# Shaping a Nanobody Against a Prevotellaceae Acyltransferase

Our target was an acyltransferase from Prevotellaceae, possibly just one domain of it.

Target sequence: MKNDTARLIIGFNGTIGQSNCQSILSISETGKLIISGLTTLAKGSRLIIDNGNVELGCNFFCNGDCFIRCTSSIKVGDNNMWGWNIMLNTSDGHYTFDSGAERPLEGTIVIGKHVWLTSNIIVAKNTEVASECVVAQGTLVTGKFSEEHCLIGGVPAKIIKRGYSWKA

Starting nanobody: QVQLQESGGGLVQAGGSLRLSCAASGTTSSILMSGWYRQAPGKEREFVATIFFNGRTNYADSVKGRFTISRDNAKNTVYLQMNSLKPEDTAVYYCAVVTNFGGISGYWGQGTQVTVSS

In silico complex, binder last:
């Protein structure tokens, strides 16, 4: 029985191997963070919204050193569990823009419900990961994975196994 | 464009050590992640170790405590120190990098053979 009140925890908690780096929450005038329940980005995590919306469903957990940078739209469903070093970036090549300056290329990221992003994963713009999927360690996720219950992995990512399930 | 050259492979007895190097050239200022992957004959390529731009490392369970990934940013080179080698570590080792230069892309080296004899 969990608390239904939305709460954001950033820069605390995490497991063995946790970074000593500071955590950052930076939301521009044109950015929004929308949370629906308990939302945890553990130690070393950085959430930077230069423009647009980051929407995180209920029971979101990232285990540390997660880097989320949004310039357009990132949507994540309920019950997501992310490990360490998960990078989401909606823009090509622009890490330092924190004003309304022109941006060359933008795209969205959509992650479904009950997705496990393990560790050392990079999610590029215009990426979709369907509900109930697992993304393996060391994966570069590009493109759209619309089939639920898959193990996804590789550089660039491919479906490794179908009919796959995981439990927190 | 990024070009990768692995070196340091070879034949070594079980219990021994090797250090692999992966020198990156070309447009290297935007490397987000560097890593080592390996492929034994008849098997799929598997993750070994990665290092992110922020210095954080991650290892496959089969190599934790024995292998260490590191990098020298001045030389644009990533290393894999492999200690306590086992016959099961025999594989072609591939370096990969992921860059964000006009888009996020992955690049691979041609591989270097590591053979661990009993």

The site combined a hydrophobic strand patch, the target's Met87, Ile122 and Leu140, with polar loops carrying Asp65, Asn85, Asp92, Asn120 and Gln137. Numbering is sequential along each chain, without an antibody scheme, and substitutions always belong to the nanobody.

Every structure and every verdict on binding was computed, not measured. Each trial modified the incumbent, the best design so far.

## Trial 1

We began with Thr57Lys/Val98Ile/Ile104Val. Thr57 grazed the target's Asn120, while Val98 and Ile104, in CDR3, lay against its Ile122 and Leu140. The variant scored far below the starting design. No reliable pose emerged, so the cause remained unclear.

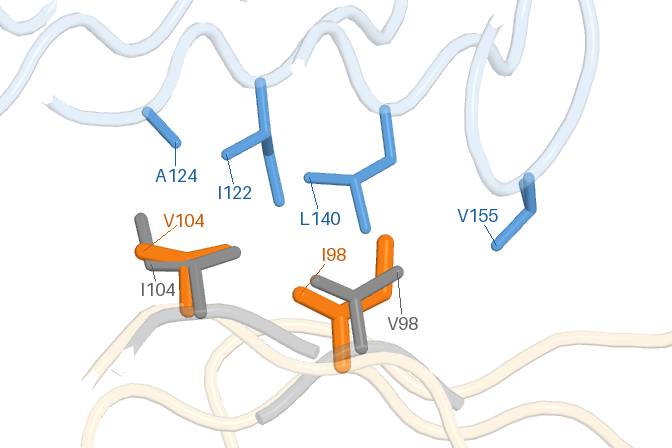
Ile104Val and Val98Ile near target Ile122, Ala124 and Leu140, with old side chains gray, new ones orange and target residues blue. Only one of the repeated predictions is pictured each time, with dashes for its possible hydrogen bonds; the text follows the consensus of the predictions, so the two can differ.

## Trial 2

Next came Leu32Pro/Tyr59His/Asn100Tyr. Leu32 rested on the target's Met87 and Ile122, Tyr59 brushed Gln137, and Asn100 met Asp92. The result was predicted to bind more tightly and became the incumbent. Pro32 and His59 kept their predecessors' contacts, Tyr100 added the target's Gly93, and binder Phe53 reached Met87. Broader packing may have helped, though no substitution was isolated.

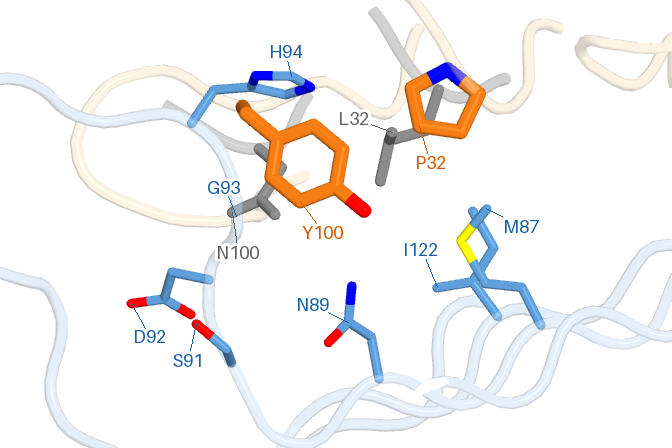
Asn100Tyr and Leu32Pro near target Met87, Asp92, Gly93 and Ile122.

## Trial 3

Asn54Phe/Arg56Gln altered CDR2. Asn54 hydrogen-bonded to the target's Asn85; Arg56 formed a salt bridge with Asp65, bonded to Gln18's backbone and lay against Trp84 and Asn85. This pair ranked far worse, with no dependable pose. Removing both a hydrogen-bonding group and a positive charge may have undermined a polar anchor.

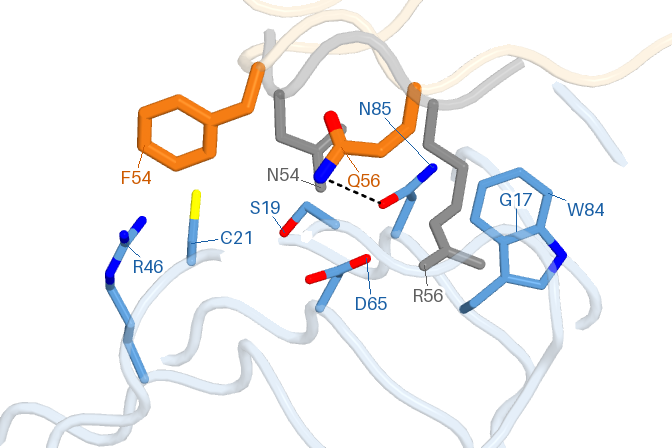
Arg56Gln and Asn54Phe near target Asp65, Trp84 and Asn85.

## Trial 4

Ile51Arg/Phe52Tyr/Arg56Ser stayed in that loop. Ile51 skimmed the target's Asn120, Phe52 covered Asn85, Asn120 and Ile122, and Arg56 paired with Asp65. Predicted binding was severely impaired, and the nanobody could not be placed confidently. Losing the charge at 56 was one of several possible causes.

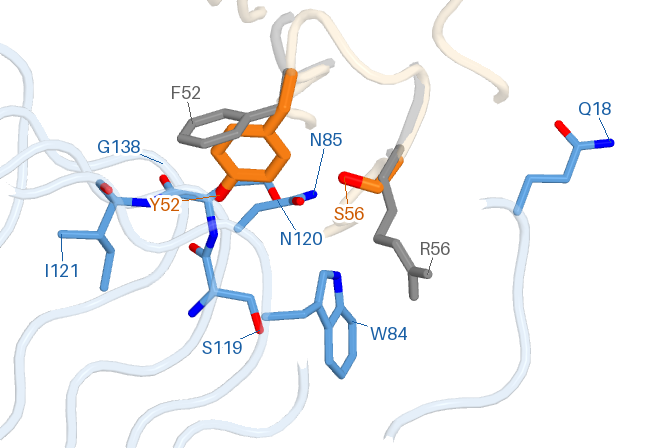
Arg56Ser and Phe52Tyr, laid onto the earlier pose, near target Trp84, Asn85 and Asn120.

## Trial 5

Pro32Leu/Asn58Ser/Tyr100Asn restored two original residues and changed Asn58, which hydrogen-bonded to the target's Gln137. Pro32 had touched Met87 and Ile122, and Tyr100 Asp92 and Gly93. The variant scored above the incumbent and replaced it. Ser58 bonded to both Ser119 and Gln137 of the target and nestled against Asn120. Its short hydroxyl side chain plausibly fitted better, although the reversions may have contributed.

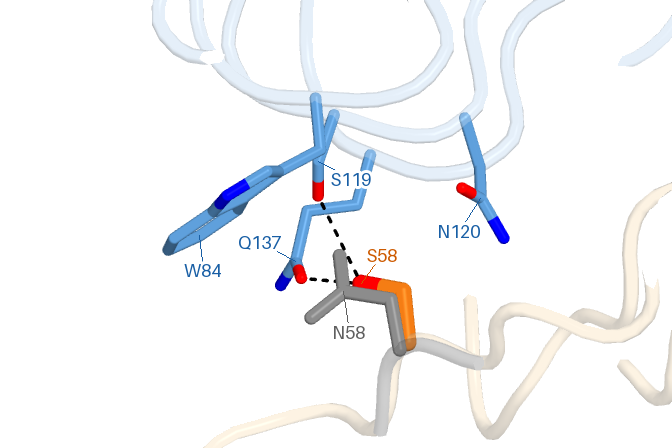
Asn58Ser near target Ser119, Asn120 and Gln137.

## Trial 6

In Met33Arg/Ser58Asn/Val98Ile, the outgoing Met33 contacted the target's Asn120, Ile122 and Gly138, Ser58 held its hydrogen bonds, and Val98 sat on Ile122 and Leu140. Much weaker binding was predicted, without a trustworthy pose. Burying arginine beside Ile122 could have been costly, but the other substitutions were suspects too.

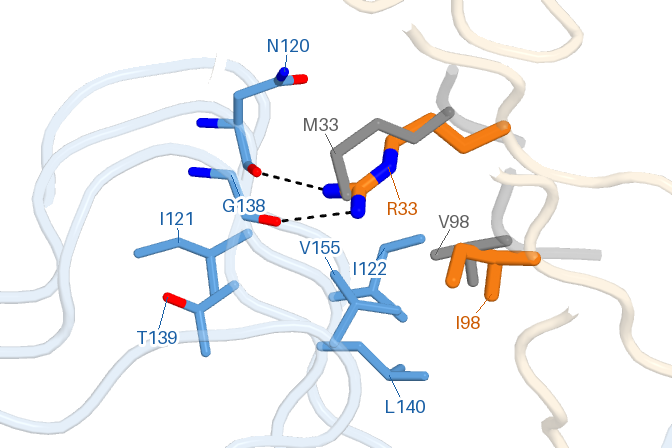
Met33Arg and Val98Ile near target Asn120, Ile122 and Leu140.

## Trial 7

Thr50Tyr/Arg56Leu/Val98Ile replaced the binder's partners for the target's Asn120, Asp65 and Ile122–Leu140 patch, respectively. It fell far below the incumbent and yielded no convincing pose. Disrupted polar contacts offered one explanation. Ile98 recurred in such failures, but was never tested alone.

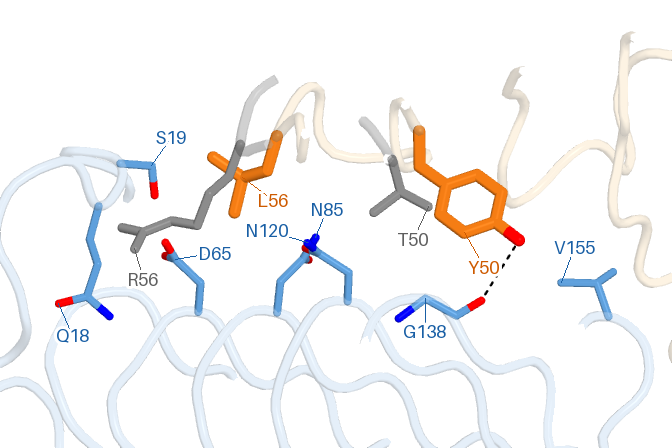
Arg56Leu and Thr50Tyr near target Asp65, Asn85 and Asn120.

## Trial 8

His59Lys/Asn100His changed peripheral residues: His59 brushed the target's Gln137, and Asn100 its Asn89, Ser91 and Asp92. The ranking was essentially unchanged, and the incumbent stayed. Lys59 remained marginal, while His100 met Asp92 and bonded to its backbone. An extra hydrogen bond evidently did not guarantee a gain.

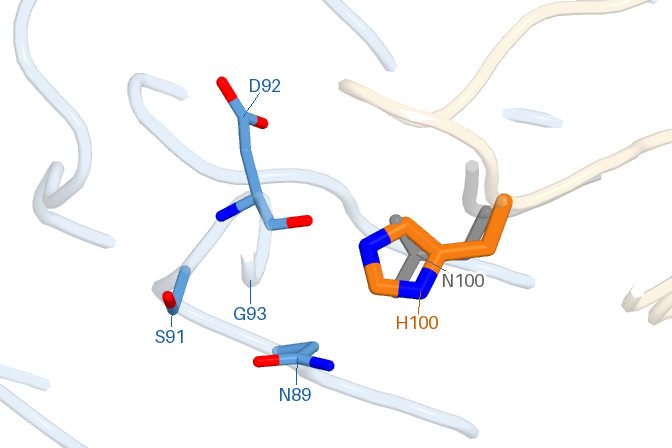
Asn100His near target Asn89, Ser91 and Asp92.

## Trial 9

Then came Phe52Met/Val98Phe/Gly103Leu. Phe52 spanned the target's Asn85, Asn120 and Ile122, Val98 met Ile122 and Leu140, and Gly103 grazed Asp92. This design ranked much worse. The pose shifted: Phe98 kept its partners, but Met52 only skimmed the target and Leu103 found no lasting contact. Losing the broad ring at 52 may have unseated the nanobody.

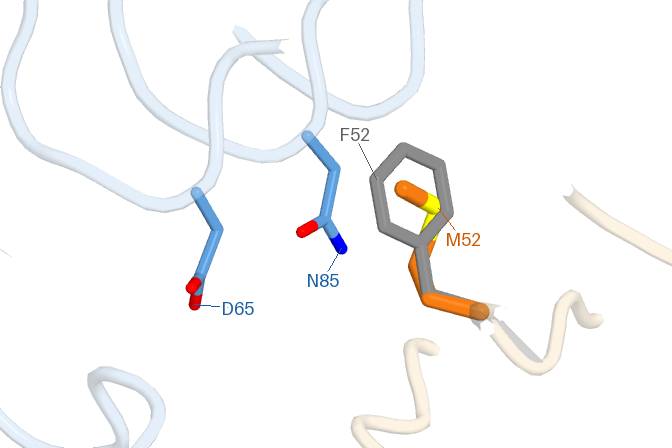
Phe52Met near target Asp65 and Asn85, with the old binder laid onto the new pose.

## Trial 10

Arg56Lys stood alone, replacing the arginine that paired with the target's Asp65 and lay against Trp84 and Asn85. It was predicted to improve binding and was carried forward. Lysine kept the packing but exchanged the salt bridge for hydrogen bonds to the target's Gly17 and Gln18 backbone. Binder Phe52 and Phe53 also reached the target's Phe67. The slimmer cation probably let CDR2 settle more closely.

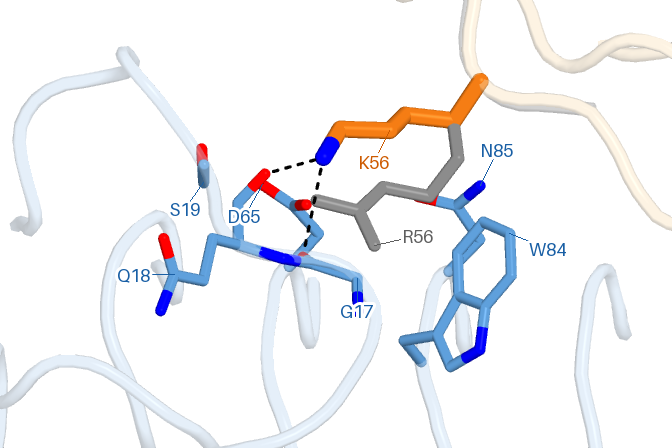
Arg56Lys near target Gly17, Gln18, Asp65 and Trp84.

## Trial 11

Thr50Leu replaced a threonine hydrogen-bonded to the target's Asn120. The variant scored far lower. Leucine touched Asn120 but could not bond to it, and binder Met33, Phe47 and Phe52 each lost a contact. This position seemed to need a small polar side chain.

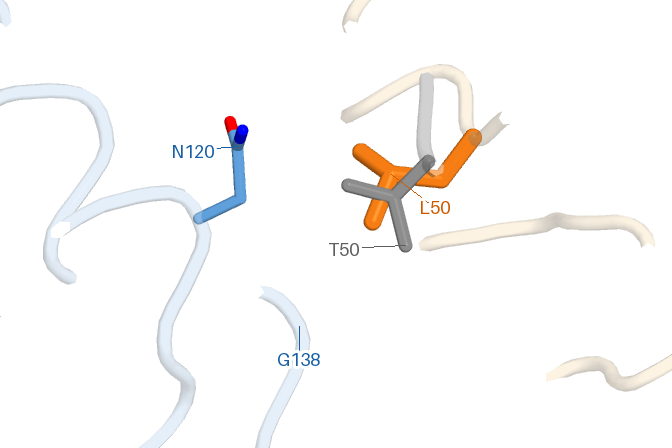
Thr50Leu near target Asn120 and Gly138.

## Trial 12

Phe53Leu/Lys56Arg/Gly106Leu followed. Phe53 lay on the target's Phe67 and Met87, Lys56 bonded to the Gly17 and Gln18 backbone, and Gly106 was just within reach of Leu140 and Val155. The combination was predicted to bind far more weakly. Leu106 settled onto both neighbours and Arg56 regained Asp65, but Leu53 disengaged and binder Thr50 lost its bond to Asn120. The CDR2 losses probably outweighed the gains.

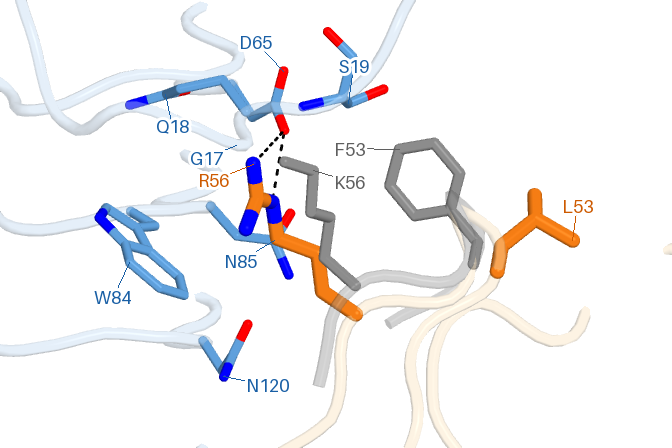
Lys56Arg and Phe53Leu near target Gly17, Gln18, Asp65 and Asn85.

## Trial 13

Thr57Ser/Val98Asp/Gly106Asp changed a threonine grazing the target's Trp84 and Asn120, and two residues facing its Ile122, Leu140 and Val155. It ranked far worse, with no credible pose. Carboxylates probably suited that hydrophobic surface poorly, since they would shed water without finding partners.

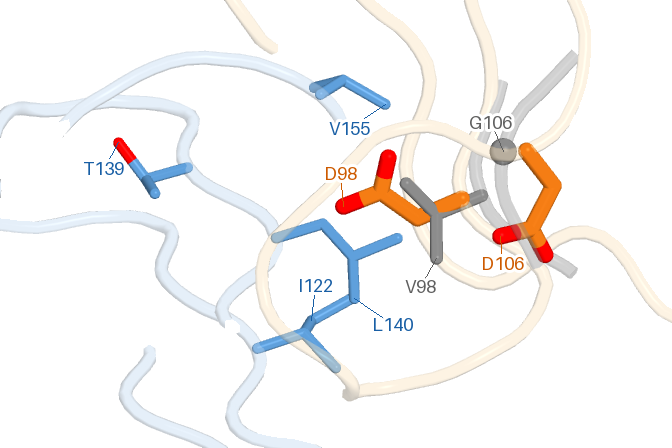
Val98Asp and Gly106Asp, laid onto the earlier pose, near target Ile122, Leu140 and Val155.

## Trial 14

For Phe52Val/Lys56Ser/Ile104Phe, recall that Phe52 stretched from the target's Phe67 to Ile122, Lys56 held the Gly17–Gln18 backbone, and Ile104 covered Ile122, Ala124 and Leu140. The variant scored below the incumbent. Phe104 added the target's Met87 and Asn89, but Val52 retained only Asn120, and Ser56 bonded only to Asn85. Broader CDR3 packing apparently could not offset the smaller CDR2 side chains.

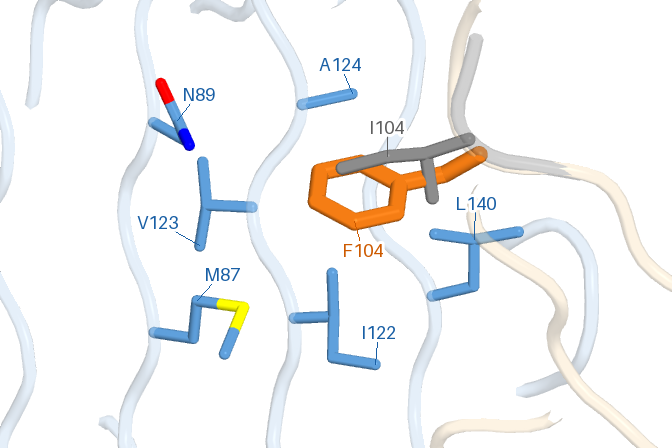
Ile104Phe near target Met87, Asn89, Ile122, Ala124 and Leu140.

## Trial 15

Ile104Lys changed only the isoleucine resting on the target's Ile122, Ala124 and Leu140. It was predicted to impair binding greatly. Lysine made no stable contact, and binder Phe52 and Phe53 left the target's Phe67. The charge presumably preferred water, leaving the hydrophobic patch less covered.

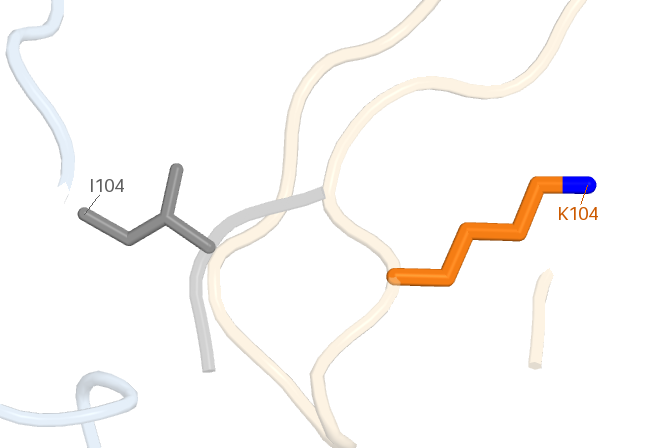
Ile104Lys, with the old binder laid onto the new pose and no target residue near enough to draw.

## Trial 16

Asn100Lys/Gly106Phe replaced two lightly engaged residues: Asn100 near the target's Asn89 and Asp92, and Gly106 near Leu140 and Val155. The pair ranked better and became the incumbent. Lys100 lay against Asn89 and bonded to the Ser91 and Asp92 backbone, while Phe106 covered Leu140, Val155 and Pro156. Each seemed matched to its surroundings, though their contributions were not separated.

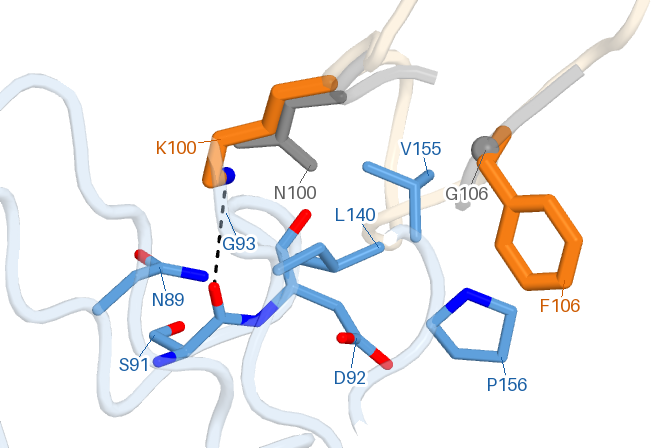
Asn100Lys and Gly106Phe near target Ser91, Asp92, Leu140, Val155 and Pro156.

## Trial 17

With Met33Leu/Asn54Ser/His59Lys, the outgoing Met33 touched the target's Asn120, Ile122 and Gly138, Asn54 bonded to Asn85, and His59 brushed Gln137. The design scored far below the incumbent. Leu33 lost Gly138, Ser54 lost its hold, and binder Phe52 and Phe53 slipped off the target's Phe67. Lys59 remained peripheral, so shorter reach at 33 or 54 seemed the likelier cause.

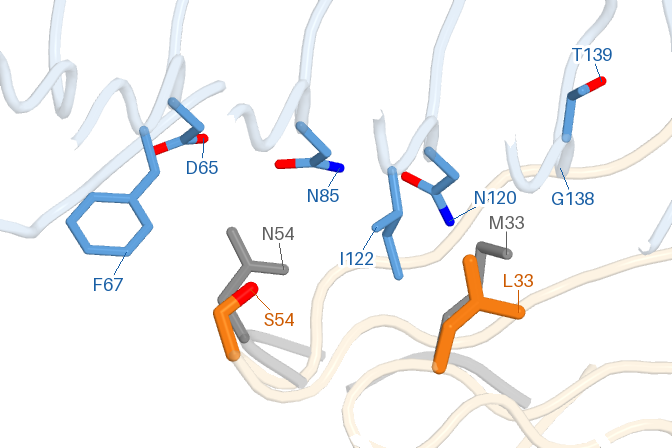
Met33Leu and Asn54Ser near target Phe67, Asn85, Ile122 and Gly138.

## What this target wants

The best design came from trial 16, carrying Arg56Lys/Asn58Ser/Tyr59His/Asn100Lys/Gly106Phe. It ranked far better than the start, with a confidently predicted interface.

Final nanobody: QVQLQESGGGLVQAGGSLRLSCAASGTTSSILMSGWYRQAPGKEREFVATIFFNGKTSHADSVKGRFTISRDNAKNTVYLQMNSLKPEDTAVYYCAVVTKFGGISFYWGQGTQVTVSS

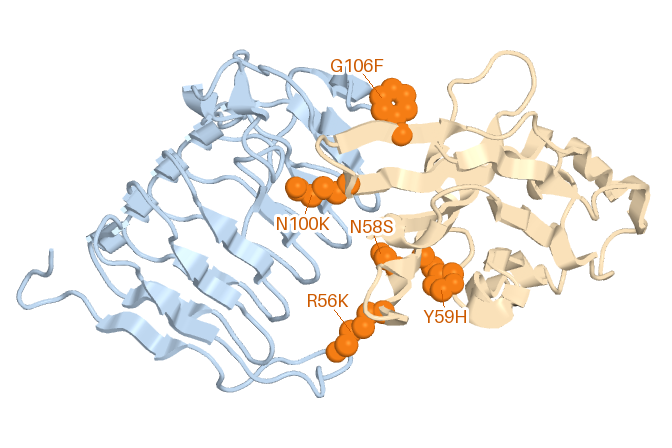
The final complex, with the target pale blue, the binder pale orange and side chains differing from the start as orange spheres.

The predictions favored hydrophobic cover for the target's Met87, Ile122, Leu140 and Val155, supplied by binder Leu32, Met33, Val98, Ile104 and Phe106. The aromatic rings of binder Phe52 and Phe53 extended it to the target's Phe67.

Beside that, they favored compact hydrogen-bonding residues: binder Thr50 for Asn120, Asn54 for Asn85, and Ser58 for Ser119 and Gln137. Lysine suited binder position 56, where it paired with the target's Asp65 in the final model, and position 100, beside the Ser91–Asp92 backbone. Framework Tyr37, Glu44, Phe47 and Trp108 added further contacts.

The clearest things to avoid, each tested alone, were a charged lysine at binder position 104 and a bulkier, nonpolar leucine at 50. Combined substitutions also argued, less decisively, against removing the rings at 52 and 53, neutralizing 56, or placing acids at 98 and 106.